A small helical binder against a DUF7831 domain-containing protein

The binder covered a surface of helix and loop on its target, a DUF7831 domain-containing protein from Hyphomicrobiales. One part was a helical stretch mixing greasy and acidic side chains, and beside it lay loops bearing leucine, isoleucine, proline and lysine. All the structures and outcomes described here were computed, and none was measured in an experiment.

Target sequence: MPIRRETYITRQMLQNEPDTLFVFSDTLIGKGSDGHAQEMRGEPNAVGIPTKKLPTMDPSAFFVDGDEGFFLLAAEPPFRRLTTHLQAGGIVVWPAAGIGTGAADLQTRAPIIWARLERAREILFAWQ

Starting binder, 81 residues: SKAEKAKELNKKAGEMSMRGDYDEEKIVELLKEQSEVDPKNRKAYAIRYLVKLAKINPEKAKEEAQKLSDEVRKEYLELMK

In silico complex, binder last:
């Protein structure tokens, strides 16, 4: 099952490949223009995985491990969508820089959430 | 205590995820409750609550937004532009 890695994802790519799902780091409220969100938000084939609570830079905007349950509740539907798409023979584009690796810095700020996200990614990639 | 309640609500959210329970009204209520008992994260959970509430009951969301502090309400409105 093909998972493509792309360093630069543009809105044109999403529009040219409407049957491909493109993944980006999102917030719990679905707002913000950081990273690939500026290029991808609003397109029907854009799939946001929540890696921050808010698009701001104050401490409450970042996930910590005490948020784990709410993270899981928000993250499971996009991962299920990706899994279902791969099982149907579809293509998923995963950013080469990864998810939760930029300003969100999940590995440092929320290591338990990071482990959950990385496990879900590993399972998704194993469908290949 | 509030800290114990915040942990219980977080666990409940995780349990809903594990069983595939995505009832939007339940989620909205859970976010509201979390915002009331989790002072370090009150802003984030209050804003998330209002964003989801606005999708199902926009007039109620406007009413509930008036209950926020001026600072948090301004941030919510700016983020929704």
């Amino acid at each position: 099952m093909p998972i493509r890695r792309e360093t630069y994802i543009t809105r044109q790519m999403l529009q040219n490949e409407p049957d491909t799902l493109f993944v980006f780091s999102d917030t719990l409220i679905g707002k913000g223009s950081d990273g690939h969100a500026q290029e991808m938000r609003g397109e029907p084939n854009a799939v946001g995985i929540p890696t921050k609570k808010l698009p701001t830079m104050d401490p409450s905007a970042f996930f910590v491990d005490g948020d784990e349950g709410f993270f899981l509740l928000a993250a499971e539907p996009p991962f299920r969508r990706l899994t279902t798409h791969l099982q149907a023979g579809g293509i998923v584009v995963w950013p080469a820089a990864g998810i939760g690796t930029g300003a969100a810095d999940l590995q440092t700020r929320a290591p338990i959430i990071w482990a959950r996200l990385e496990r879900a990614r590993e399972i998704l990639f194993a469908w290949q | 205590s509030k800290a114990e309640k915040a942990k219980e609500l977080n666990k409940k959210a995780g349990e809903m995820s594990m069983r595939g329970d995505y009832d939007e009204e339940k989620i909205v209520e859970l976010l509201k409750e979390q915002s009331e008992v989790d002072p370090k994260n009150r802003k984030a959970y209050a804003i998330r609550y209002l964003v989801k509430l606005a999708k199902i009951n926009p007039e109620k969301a406007k009413e509930e937004a008036q209950k926020l502090s001026d600072e948090v309400r301004k941030e919510y409105l700016e983020l929704m532009k």

In the starting model, the binder's first two helices met target G69, F70, L72 and L73. Its third and fifth helices reached the target loops around I29 and L54. Each mutant was compared with the parent, meaning the best design up to that point.

The first substitution, K2E, was predicted to be neutral. Neither lysine nor glutamate at this end of helix 1 made steady contact with the target, which probably explains why reversing the charge mattered so little.

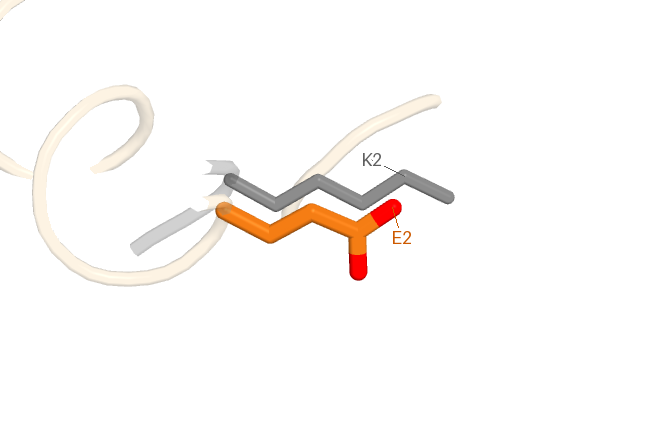
Binder K2E, with no target residue near enough to draw; close-ups show the old side chain in gray, the new one in orange and target residues in blue. Here and below, any dashes link polar atoms that lie close in one sampled model; the text goes by what most predictions agree on, which may be fewer bonds.

A mutant combining N10E, G14F, Y45L and M80L was predicted to bind far worse, and it had no reliable docked position. In the parent, binder N10 hydrogen-bonded to the backbone of target G69 and F70, and Y45 to target D67. Binder G14 grazed G69, while M80 rested on target K31. Lost hydrogen bonds or crowding at position 14 could have been responsible, but the four substitutions could not be separated.

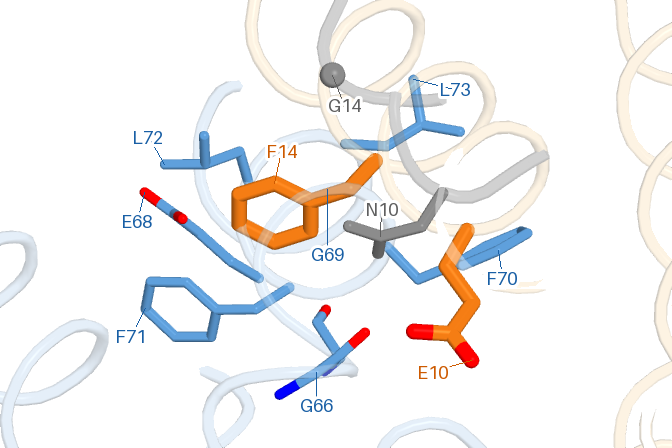
Binder N10E and G14F, laid onto the parent's pose beside target G66 through L73.

Q34R, in helix 2, was predicted to bind better. The glutamine had simply packed against target F70. Arginine kept that contact and added a salt bridge to target D67 and a hydrogen bond to the G66 backbone, although binder N10 lost its contacts with F70. A long, positive side chain seemed to suit an aromatic ring with an acid beside it. This mutant became the parent.

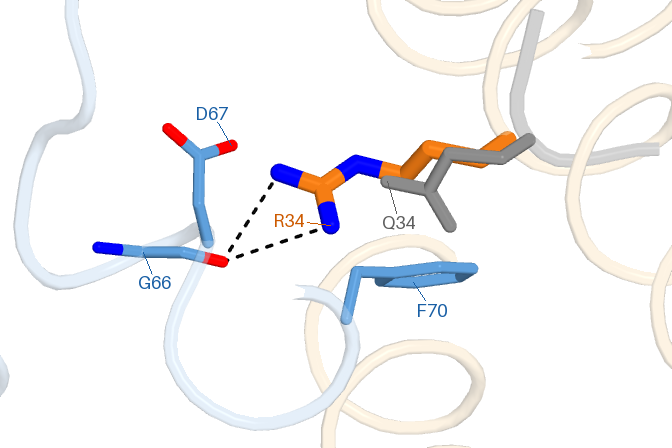
Binder Q34R with target G66, D67 and F70.

With Y45M, in helix 3, predicted binding was far worse. Tyrosine had laid its ring against target F70 and hydrogen-bonded to D67, whereas methionine only brushed K53 and D67. Binder R34 also lost its bond to G66. The site apparently needed the ring, the hydroxyl or both.

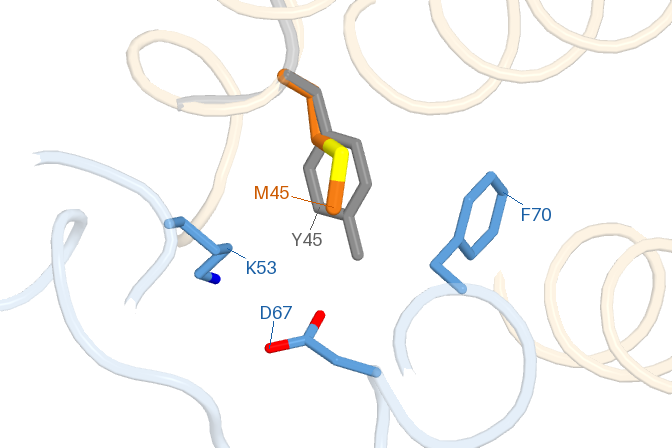
Binder Y45M with target K53, D67 and F70.

A13S, in helix 1, was predicted to be deleterious. Serine touched target G69, F70 and L73 as alanine had, and even added a hydrogen bond to the F70 backbone. The contacts alone did not explain the loss, though burying a hydroxyl in a snug, greasy spot may have cost more than the bond repaid.

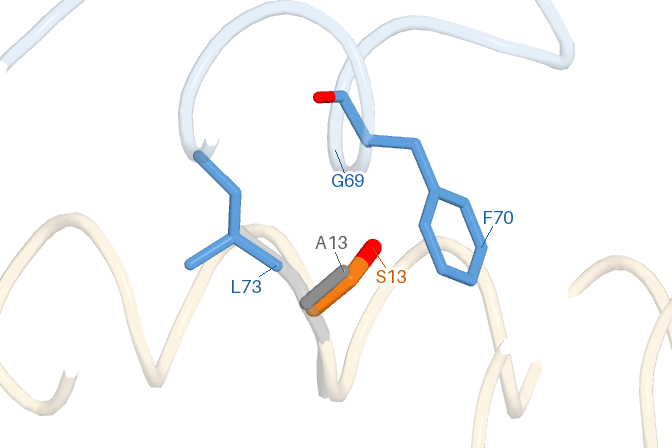
Binder A13S with target G69, F70 and L73.

Next came Y22D, in the loop after helix 1, which left predicted binding about the same. Tyrosine had packed on target L73, E76 and P77 and hydrogen-bonded to E76. Aspartate gave those up and formed a salt bridge with target R80, while sitting near the like charge of E76.

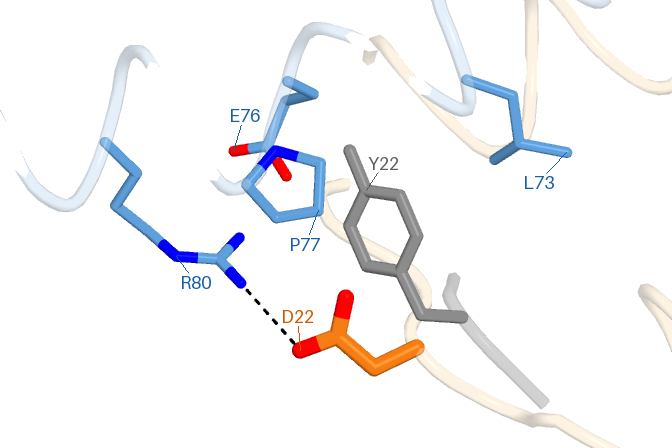
Binder Y22D with target L73, E76, P77 and R80.

Y22S was also predicted to be neutral. Serine made no steady target contact, although some packing appeared elsewhere, including binder L9 against target F70. Together, the two mutants suggested that the tyrosine's contacts were dispensable, and neither replaced the parent.

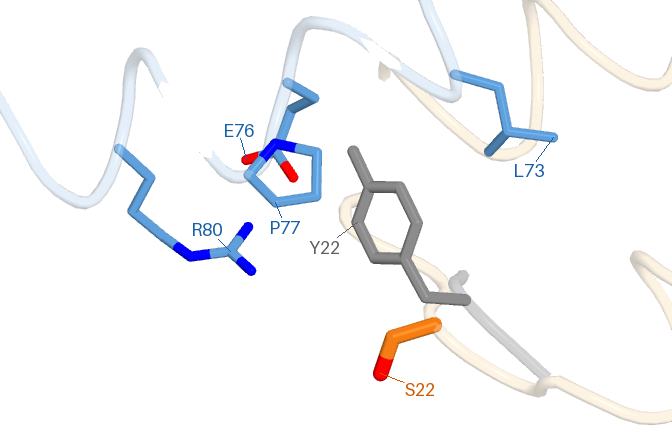
Binder Y22S with target L73, E76, P77 and R80.

Back in helix 1, A13I was predicted to bind far worse, and the complex could not be modelled with confidence. Alanine's methyl group had fitted against target G69, F70 and L73, probably leaving no room for a branched side chain. Taken with the serine result, this pointed to a position that needed to be both small and nonpolar.

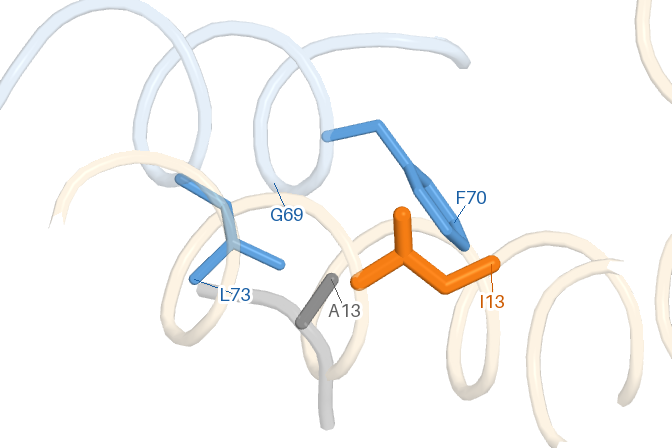
Binder A13I, laid onto the parent's pose beside target G69, F70 and L73.

The combination of N10K, A13L, Y22D and R34L was predicted to be strongly deleterious, with no dependable binding arrangement. It replaced the asparagine that bonded to the backbone of target E68 and G69, enlarged position 13 and removed the arginine that paired with D67. Y22D had been neutral alone, so suspicion fell on the other three.

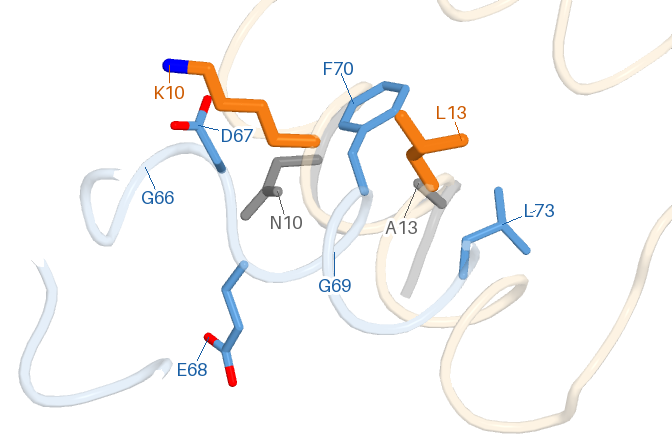
Binder N10K and A13L, laid onto the parent's pose beside target G66 through F70 and L73.

R48Y, in helix 3, was predicted to be beneficial. The parent's arginine had packed on target L28 and hydrogen-bonded to its backbone, while tyrosine packed on both L28 and I29. Binder Y45 also gained contact with target K53. The improvement came even though binder R34 lost its bonds to G66 and D67, and N41 its bond to K53, suggesting that a broad ring suited this greasy loop well. The mutant became the parent, carrying Q34R and R48Y.

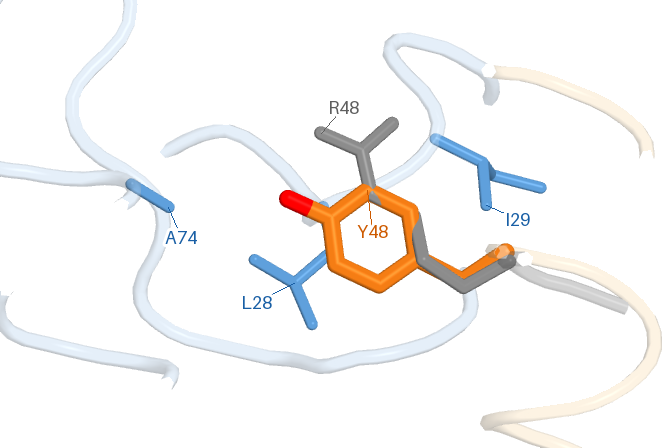
Binder R48Y with target L28, I29 and A74.

When N10L, S17D, Y45F and M80P were made together, the mutant was predicted to bind far worse and lacked a credible pose. Binder N10 and S17 had hydrogen-bonded to the target's backbone, and Y45 to D67. Leucine and phenylalanine could not make such side-chain bonds, and proline might have disturbed helix 5 near target K31. No single cause could be identified.

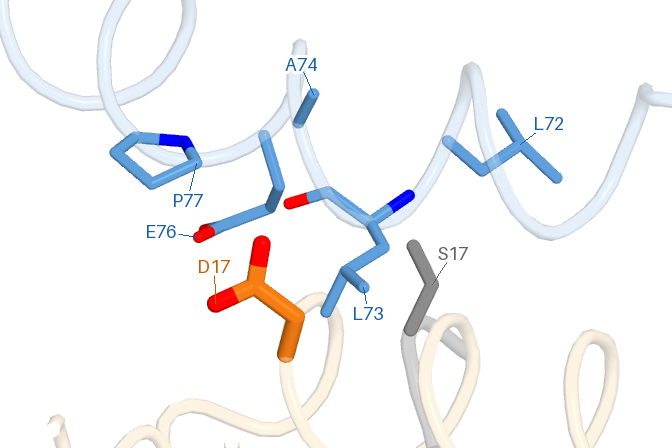
Binder S17D with target L72, L73, A74, E76 and P77.

Another mutant, with N10L, S17A, Y48V and K81G, was likewise predicted to bind far worse. Leucine 10 packed on target G66 and E68 in place of the asparagine's backbone bonds. Alanine 17 still touched L72 and L73 but lost the bond to L72, and valine 48 offered L28 and I29 a smaller surface. Binder K81 had hardly reached the target. Lost hydrogen bonds and thinner packing were plausible causes, despite new backbone bonds from binder R34 and K52.

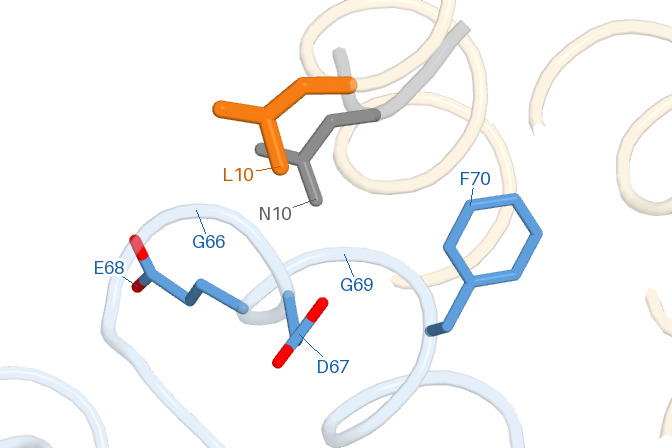
Binder N10L with target G66 through F70.

For N10Q, M16K, L30N and L79K together, the prediction was again much weaker binding, without a trustworthy pose. Binder L30 had packed on target F70, L79 on I29 and P55, and M16 lightly on L73, so three greasy side chains became polar at once. Every mutant that replaced N10 had fared badly, but each carried other substitutions too.

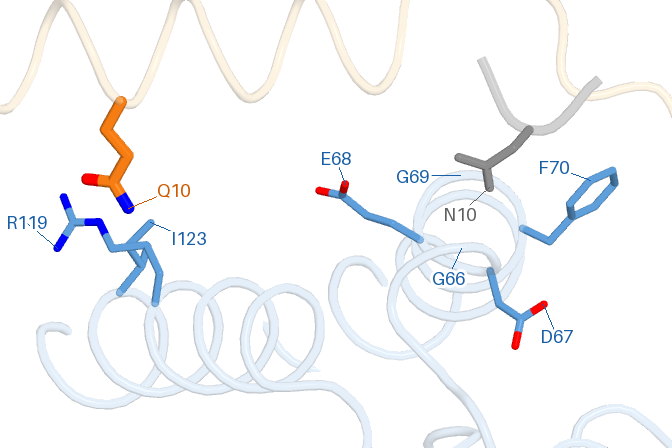
Binder N10Q, laid onto the parent's pose beside target G66 through F70, R119 and I123.

L77E, in helix 5, made no real difference to predicted binding. Neither side chain engaged the target steadily, and the parent was kept.

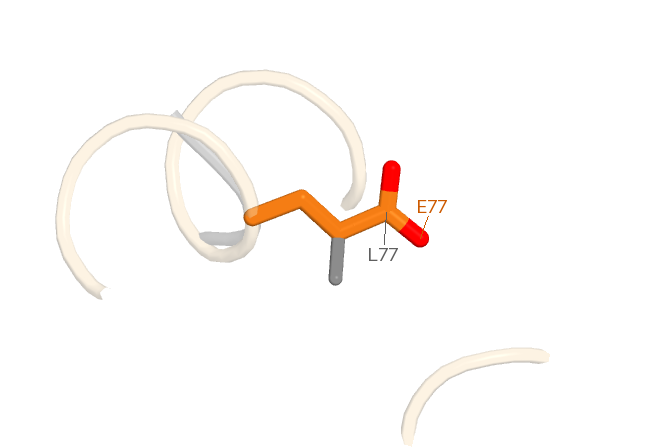
Binder L77E, with no target residue near enough to draw.

Two residues along, L79F was predicted to be neutral. Phenylalanine kept the leucine's packing on target I29 and P55 and extended it to T56. The loops evidently had room for a ring, but the extra contact brought no clear benefit, and the parent stood.

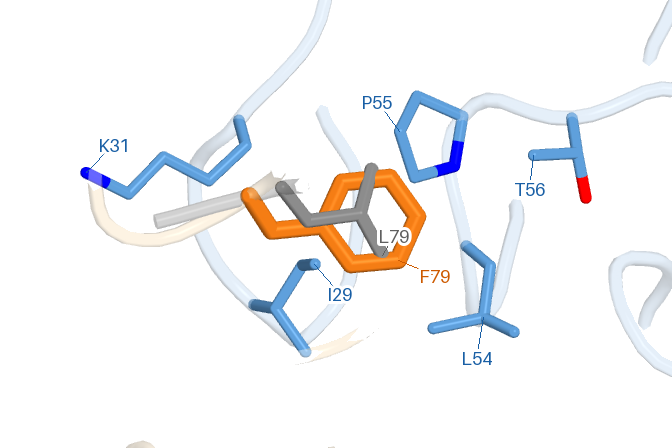
Binder L79F with target I29, K31, L54, P55 and T56.

A mutant joining S17D, L31I, D70E and L79F was predicted to bind better. Aspartate 17 kept packing on target L72 and L73 but lost the serine's backbone bond. Isoleucine 31 lay against target F70 as leucine had, binder position 70 stayed clear of the target, and F79 again reached T56. Elsewhere, binder A13 gained packing on L73 and N41 regained its bond to K53, while Y22 lost contact with P77 and its bond to E76. Since L79F alone had been neutral and the others were never isolated, no one substitution earned the credit. All four passed into the new parent.

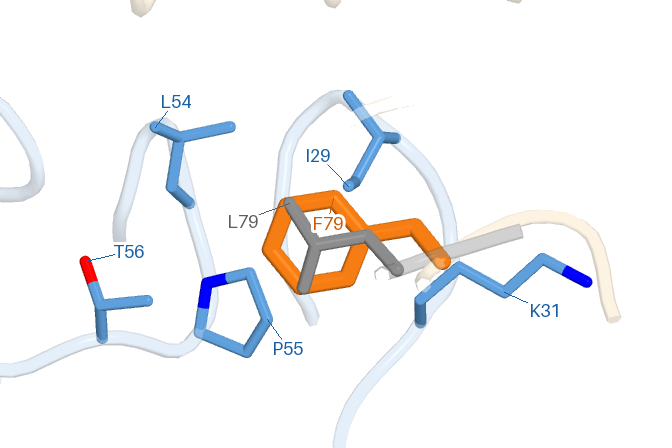
Binder L79F with target I29, K31, L54, P55 and T56.

L30A, in helix 2, was predicted to bind about as well as that parent. Alanine still touched target F70, and binder R34 recovered its bonds to G66 and D67, perhaps offsetting the smaller side chain. The substitution was not carried forward.

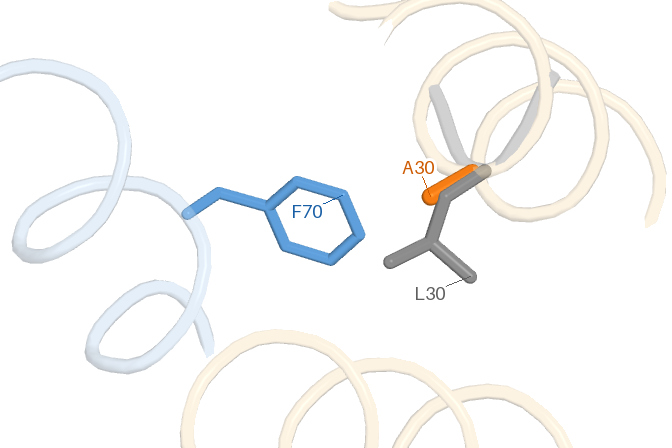
Binder L30A with target F70.

The best design overall therefore carried S17D, L31I, Q34R, R48Y, D70E and L79F. It was predicted to bind far better than the starting binder, with a confidently modelled interface.

Final binder: SKAEKAKELNKKAGEMDMRGDYDEEKIVELIKERSEVDPKNRKAYAIYYLVKLAKINPEKAKEEAQKLSEEVRKEYLEFMK

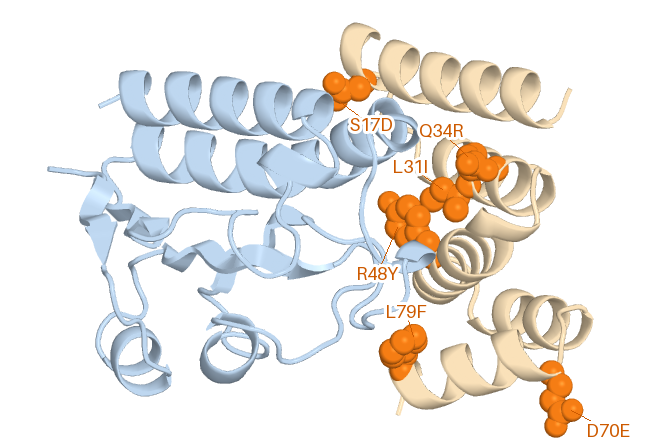
The final complex, with the target in pale blue, the binder in pale orange and side chains that differ from the start as orange spheres.

The predictions favored a binder that covered two greasy patches. At the first, around target F70 and L73, they preferred a small, nonpolar alanine at binder position 13 and tyrosine at 45, whose ring met F70 and whose hydroxyl reached D67. Arginine beat glutamine at 34, although its salt bridge came and went. Binder positions 30 and 31 added nonpolar packing, with alanine tolerated at 30. Asparagine 10, bonded to the target's backbone, looked worth keeping, though it was never tested alone.

At the second patch, around target L28, I29 and P55, the predictions favored tyrosine over arginine at binder position 48 and accepted leucine or phenylalanine at 79. Binder positions 2, 22 and 77 tolerated the changes tried. The clearest things to avoid were bulk or polarity at 13 and loss of the tyrosine at 45, and the combined mutants cautioned against stripping several hydrogen bonds or greasy contacts at once.